The binder covers a mostly loop-built surface of a discoidin domain-containing protein from Planctomycetota, where aspartates and glutamates lie alongside a pair of isoleucines, a tyrosine and an arginine. All structures and binding effects described here are computed rather than measured, and may be mistaken.

The target sequence, possibly one domain of the protein: MRRGTCLTTFGLMTAMLVGLAQAQEGLKPIEIKLPKPVFIGTPKNIPPGTTVEKETGKPRPPFMAPEGTTNVAAKKPVTSSCQEPIIGDLELVTDGDKEATDGSYVELPPGLQHVQLDLKADYSIYAIVVWHYHMDPRVYRDVVVQVADDADFISNVRTLFNNDHDNSAGLGIGKEREYFDTYEGRLIDAKGIKTRYVRLYSKGSTANDRNHYIEVEVYGKPTK

The starting design, a 91-residue minibinder and the first lead: SSKNYTPRERVAMIAELRARLEYVFRRTVKKLRRLAAENGGTPSREDFNRQVRKFRNYAERLVRKYPAFAPQVREIADALVAEFYAIFGMR

A model of the two together, with the target as the first chain:
Amino acid sequence: MRRGTCLTTFGLMTAMLVGLAQAQEGLKPIEIKLPKPVFIGTPKNIPPGTTVEKETGKPRPPFMAPEGTTNVAAKKPVTSSCQEPIIGDLELVTDGDKEATDGSYVELPPGLQHVQLDLKADYSIYAIVVWHYHMDPRVYRDVVVQVADDADFISNVRTLFNNDHDNSAGLGIGKEREYFDTYEGRLIDAKGIKTRYVRLYSKGSTANDRNHYIEVEVYGKPTK
Amino acid sequence: SSKNYTPRERVAMIAELRARLEYVFRRTVKKLRRLAAENGGTPSREDFNRQVRKFRNYAERLVRKYPAFAPQVREIADALVAEFYAIFGMR
């Protein structure tokens, strides 16, 4: 639905249309509390042919979601392909501490690993934001994010993000670009999908073959 | 690779590494207290050993990242491991 005024020209109508459409749908910027910026330099040893998301040098644009959208992952249970991480405990993934300098991260073994959130109820989710290990310059290449209706990921499995271009994870060929892990986190548009379970797969980074998570946030609203 | 640190920079770095180790130590004590509550007041030996091993894994990651401070990191970590044993009465 579009709402502008008949009084406005292209430029004003374009700005008003974006603002009016968002206001008419009750959309507001989600409020993501960012950790302190960490300037660690440029990732090294990026394989040729890697299609990393371009850095704009500007903050991430606001992500618009319905009014009342909050981080529904806060302190929710976390399970994993590896029940006992090498470093940390799985609860760190949703504990709200995403500062890169304080040792609040989880390290999982090499290979394909996942963390899984049980939101404890159905939510309409609009954004998933992940911080892997943003104290180092790293590029993530084999990330798959899925939702499902059950904890075993058998029923109604839907993929929200997949940058695995050669299907090395075995979860389908993805088309998303590889990304830097920065203090802003990687935001994935969840498109209002209704779900209780969220699973994030990873398979190392340009830094090493281990898997790291500092925090995962899920911005959503209870379903009606 | 070896990096040249001035005396002032060395003091600041050691303080920073100590703060990181102490933070992880406190989180680990908190975890062990929860596990103790679930186990009749004392963590199981398996849970205690696992948490100490995770703490030492973190300390060794700091050693790999800051090799110029390996002796200091290990000394601090050893002292904090001794504290785990003192707090929880383990061997």

What happens when the binder takes K31G and R34V in helix 1? Computed binding goes down sharply. Binder Lys31 and Arg34 both form salt bridges with target Glu91, and without them the mutant cannot be placed reliably. Lost charge pairing is a likely cause, though glycine may also loosen the helix.

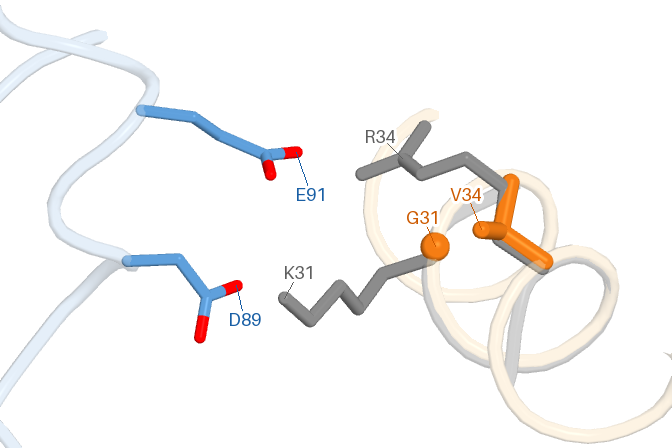
K31G and R34V are overlaid on the earlier pose near target Asp89 and Glu91, with old side chains gray, new ones orange and target residues blue. In every panel, a dashed line is a polar contact in that particular model; some don't hold up in repeat predictions, and the text doesn't count them.

How does R27H in helix 1 fare with N57I in helix 2? The pair is predicted to be deleterious. In the current lead, Arg27 pairs with target Asp95 and Asp97, while binder Asn57 hydrogen-bonds to the backbone of target Ile86. Histidine is mostly uncharged and isoleucine's side chain cannot hydrogen-bond, so either could be responsible; the mutant's pose is uncertain.

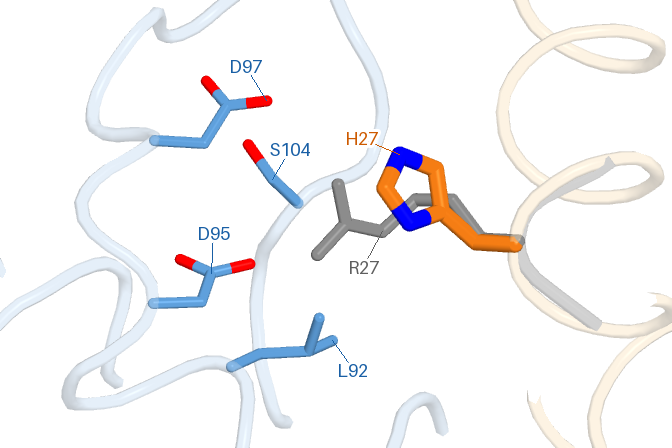
R27H is overlaid on the earlier pose beside target Asp95 and Asp97.

What does R64E do in helix 2? It is expected to enhance affinity greatly. Binder Arg64 sits near the similarly charged target Arg210, and glutamate turns that likely repulsion into a salt bridge. Although some neighbouring contacts with target Ile87 and Tyr105 are lost, this mutant becomes the current lead.

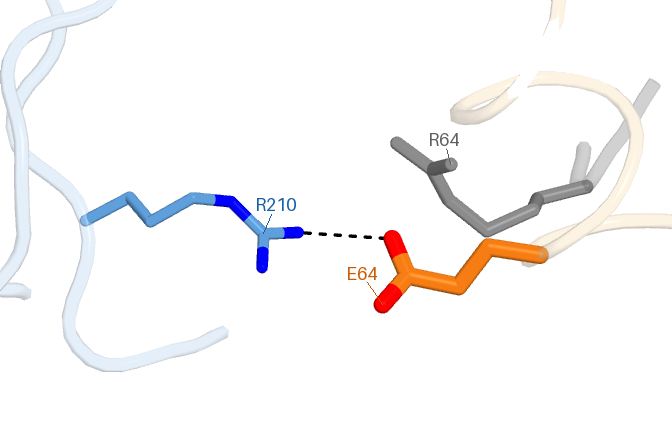
R64E is shown with target Arg210.

With Glu64 in place, what follows from R27S? The modelled interaction gets much weaker. Binder Arg27 now pairs with target Asp97 and lies against target Gly103, hydrogen-bonding to its backbone. Serine probably lacks the reach and charge to substitute, and no dependable pose emerges.

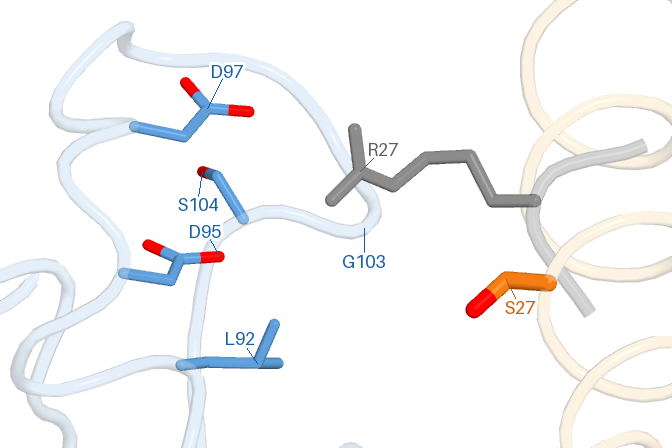
R27S is shown among target Asp95, Asp97 and Gly103.

What about R20A and K31N, both in helix 1? Together they are predicted to diminish binding severely. Binder Arg20 loses its salt bridge to target Asp102, and binder Lys31 trades bridges to target Asp89 and Glu91 for a hydrogen bond to Asp89. Both mutations withdraw positive charge from an acidic surface, and their effects cannot be separated.

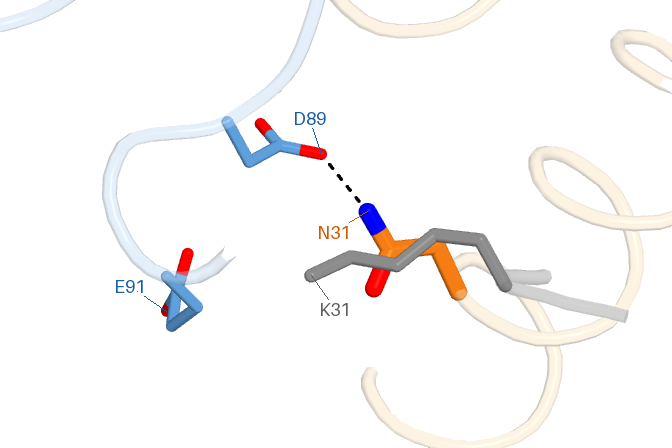
K31N appears beside target Asp89 and Glu91.

How does helix 2 respond to R50K with R61N? Computed binding goes down. Binder Lys50 preserves the salt bridge to target Glu84, whereas binder Asn61 gives up the one to target Glu107 and contacts Ile87 and Tyr105 instead. That suggests position 61 is the costlier change, without proving it.

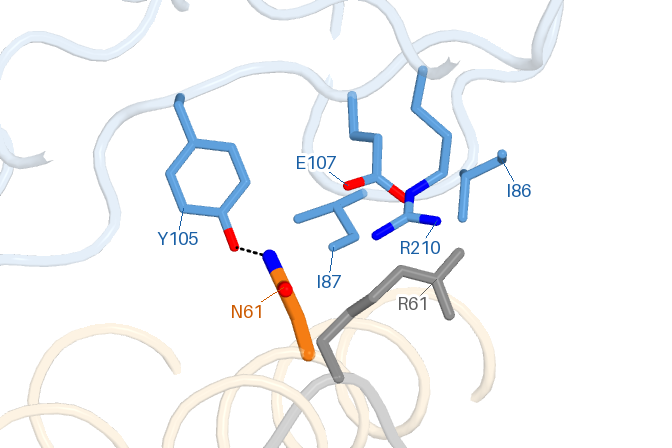
R61N is drawn with target Ile87, Tyr105, Glu107 and Arg210.

Where do Y58K and K65N in the same helix take the design? They are expected to reduce affinity greatly. In the current lead, Tyr58 rests against target Asp102 and hydrogen-bonds to it, while binder Lys65 pairs with target Asp136. Losing the ring or that charge pair could matter, but the mutant's placement is too uncertain to say.

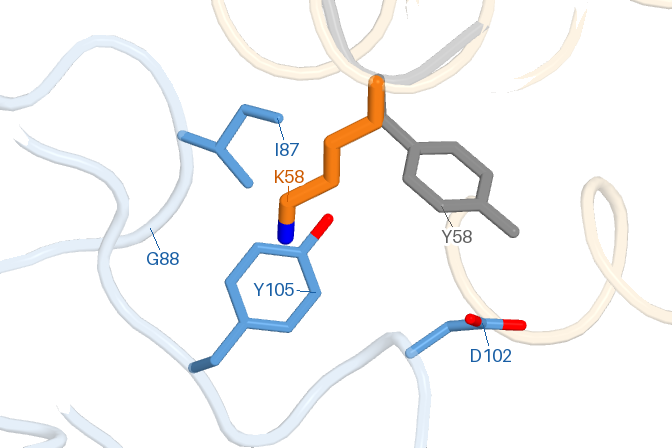
Y58K is overlaid on the earlier pose near target Ile87, Asp102 and Tyr105.

What comes of R8G and Y23T in helix 1? They are predicted to be beneficial, and both are carried forward. Binder position 8 has no lasting target contact either way, and position 23 only grazes the target loop around Asp102. Binder Tyr58 regains contact with target Ile87, but the contacts offer no clear explanation for the gain.

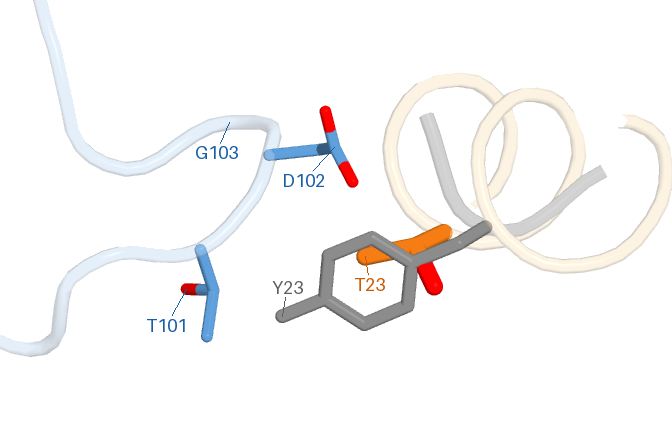
Y23T appears near target Thr101, Asp102 and Gly103.

What is the effect of R61L alone? The modelled interaction gets far weaker. Binder Arg61 forms a salt bridge with target Glu107 despite lying against target Arg210. Leucine settles on target Ile87 and Tyr105 instead, and this hydrophobic contact apparently cannot replace the charge pair.

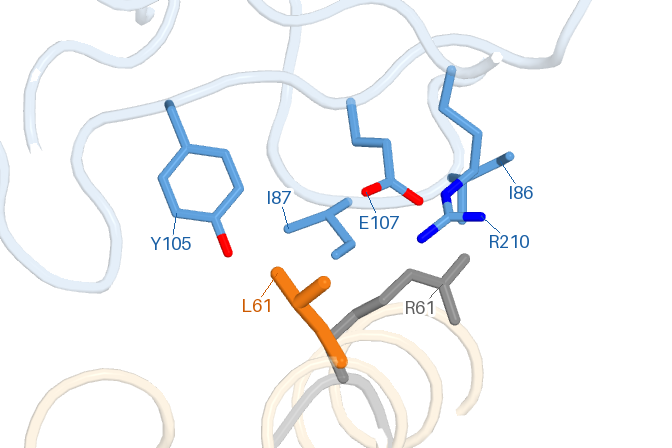
R61L is shown among target Ile87, Tyr105, Glu107 and Arg210.

How do V24Y in helix 1 and K54R in helix 2 fare together? They are predicted to diminish binding. Binder Tyr24 extends beyond target Asp102 to Ile87 and Gly103, and binder Arg54 keeps the bridges to target Glu84 and Asp89 while adding backbone contact. These richer contacts do not explain the decline, though larger side chains may be harder to accommodate.

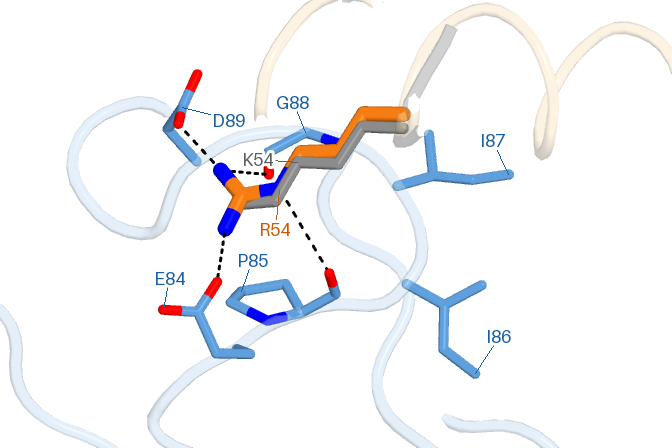
K54R is drawn along the target loop from Glu84 to Asp89.

What does R27N do? Computed binding goes down. Asparagine only brushes target Gly103, losing the arginine's backbone hydrogen bond there and its salt bridge to target Asp97. Polarity without length or charge seems insufficient.

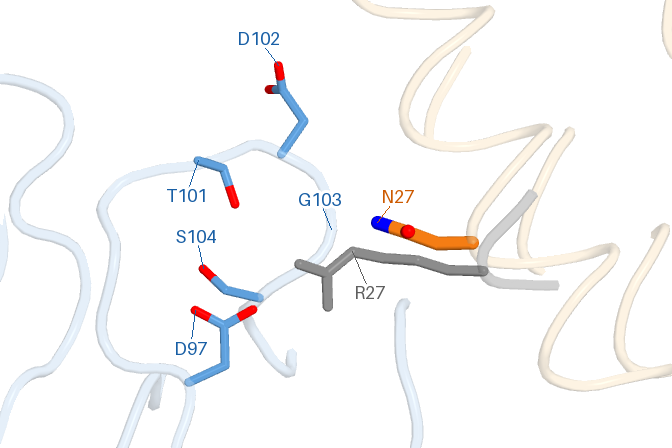
R27N is shown near target Asp97 and Gly103.

What if the binder carries R61W? This is predicted to be strongly deleterious. Tryptophan spreads over target Ile87, Tyr105 and Tyr133, but the bridge to target Glu107 disappears, and binder Arg20 and Val24 lose hold of target Asp102. The bulky ring may therefore disturb helix 1's fit as well.

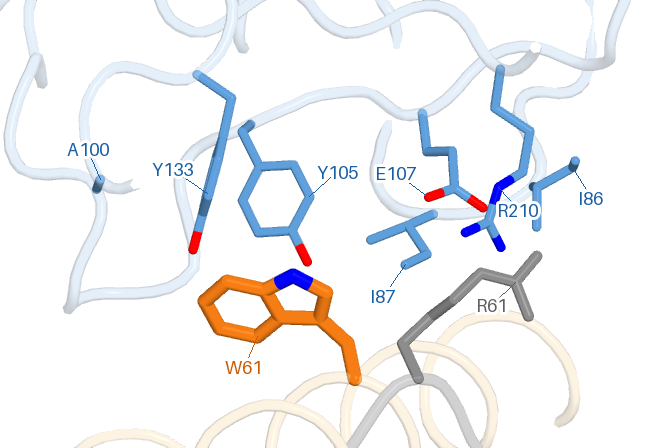
R61W appears with target Ile87, Tyr105, Glu107 and Tyr133.

And R27D? It is expected to reduce affinity sharply. Like asparagine, aspartate hardly reaches target Gly103. It also brings negative charge toward target Asp97 and Asp102, which plausibly explains the larger penalty.

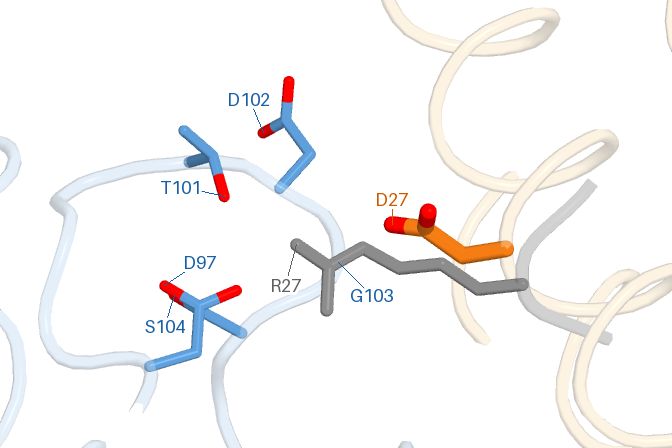
R27D is drawn near target Asp97, Asp102 and Gly103.

What results from Q51R with K54V in helix 2? The modelled interaction gets weaker. Binder Arg51 turns a hydrogen bond with target Asp89 into a salt bridge. Binder Val54, however, merely leans on target Ile87, giving up the lysine's links to target Glu84, Asp89 and the Gly88 backbone. The relocated charge apparently does not compensate.

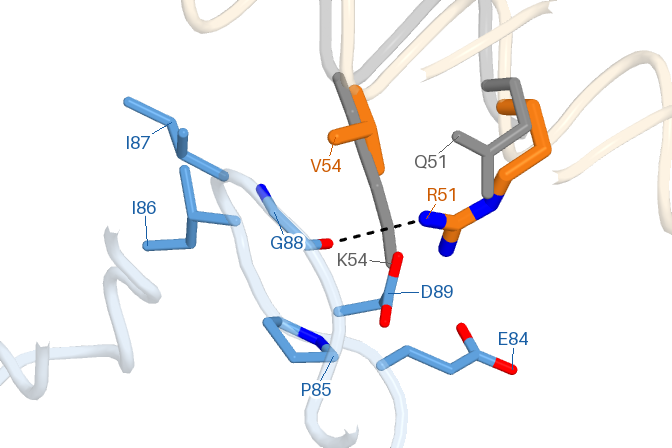
Q51R and K54V are shown along target residues Glu84 to Asp89.

How does R27K combine with Y58F? The pair is predicted to boost binding, and the mutant becomes the current lead. Binder Lys27 gives up the bridge to target Asp97 but stays against Gly103, hydrogen-bonding to target Thr101 and the Asp102 backbone. Binder Phe58 keeps a ring against Asp102 while losing the hydrogen bond and the contact with target Ile87. Neither mutation can be credited alone.

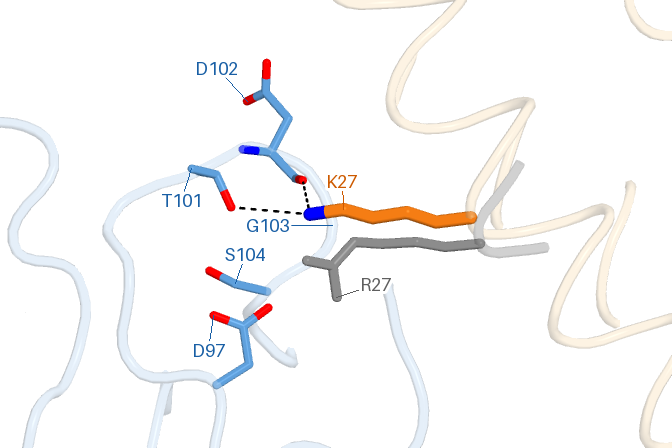
R27K appears with target Asp97, Thr101, Asp102 and Gly103.

On this background, what does R61H do? It is predicted to be deleterious. Histidine only skims target Ile87, Tyr105 and Tyr133. Shorter than arginine and mostly neutral, it loses the salt bridge to target Glu107, the probable cost.

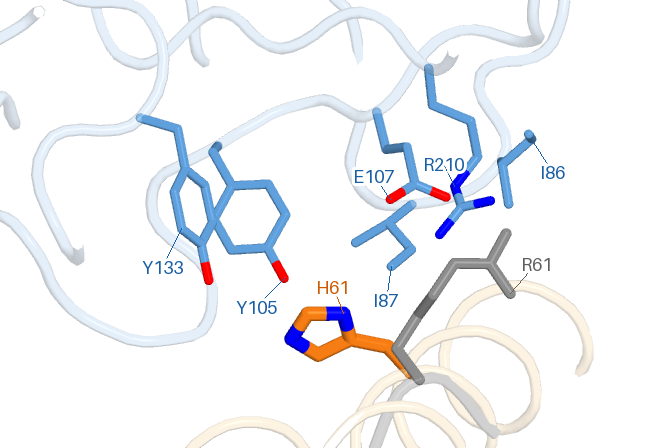
R61H is shown among target Ile87, Tyr105, Glu107 and Tyr133.

What happens with R61P and E64F together? Computed binding goes down steeply. Neither new residue keeps a stable contact, so the bridges to target Glu107 and Arg210 both vanish. Proline may also distort helix 2.

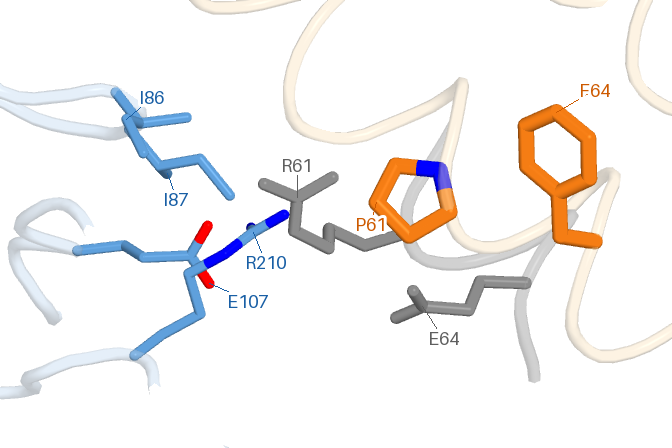
R61P and E64F are drawn near target Glu107 and Arg210.

How does E64K compare with the current lead? It is expected to reduce affinity. Lysine cannot pair with target Arg210 and finds no other steady partner, while binder Arg61 loses its close packing against target Glu107. This supports a preference for negative charge at position 64.

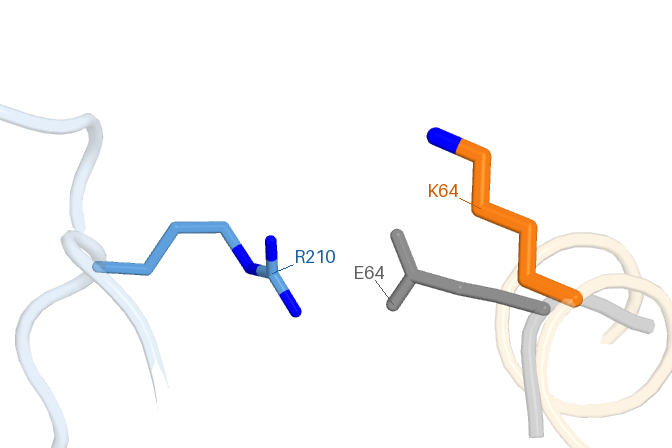
E64K is shown with target Arg210.

The best design overall carries R8G, Y23T, R27K, Y58F and R64E. Its interface is modelled with confidence, and its predicted binding is far stronger than that of the start.

Its sequence: SSKNYTPGERVAMIAELRARLETVFRKTVKKLRRLAAENGGTPSREDFNRQVRKFRNFAERLVEKYPAFAPQVREIADALVAEFYAIFGMR

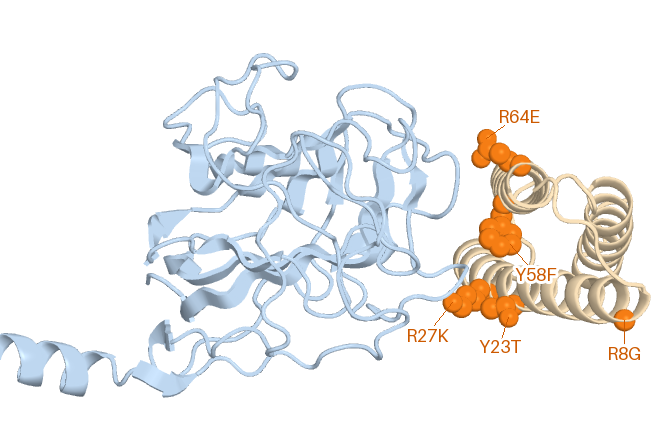
The final complex has the target in pale blue, the binder in pale orange and the side chains that differ from the start as orange spheres.

What, then, does this target want from a binder? The predictions favor two helices presenting long, positive side chains to its acidic residues. On helix 1, binder Arg20 meets target Asp102, while binder Lys31 and Arg34 share target Glu91. Binder position 27 suits lysine or arginine against the target loop around Gly103. On helix 2, binder Arg50 and Lys54 share target Glu84, binder Gln51 and Lys54 engage target Asp89, and binder Arg61 pairs with target Glu107. The exception is binder position 64, where glutamate is favored opposite target Arg210. The binder's Val24 and an aromatic ring at 58 rest on target Asp102, and its Asn57 holds the target backbone at Ile86. The evidence is firmest at positions 27, 61 and 64, where mutations are tested singly.

The predictions disfavor short or acidic residues at 27, positive charge at 64, stripping basic residues from helix 1's contact face, and trading the salt bridges at 54 or 61 for hydrophobic contact.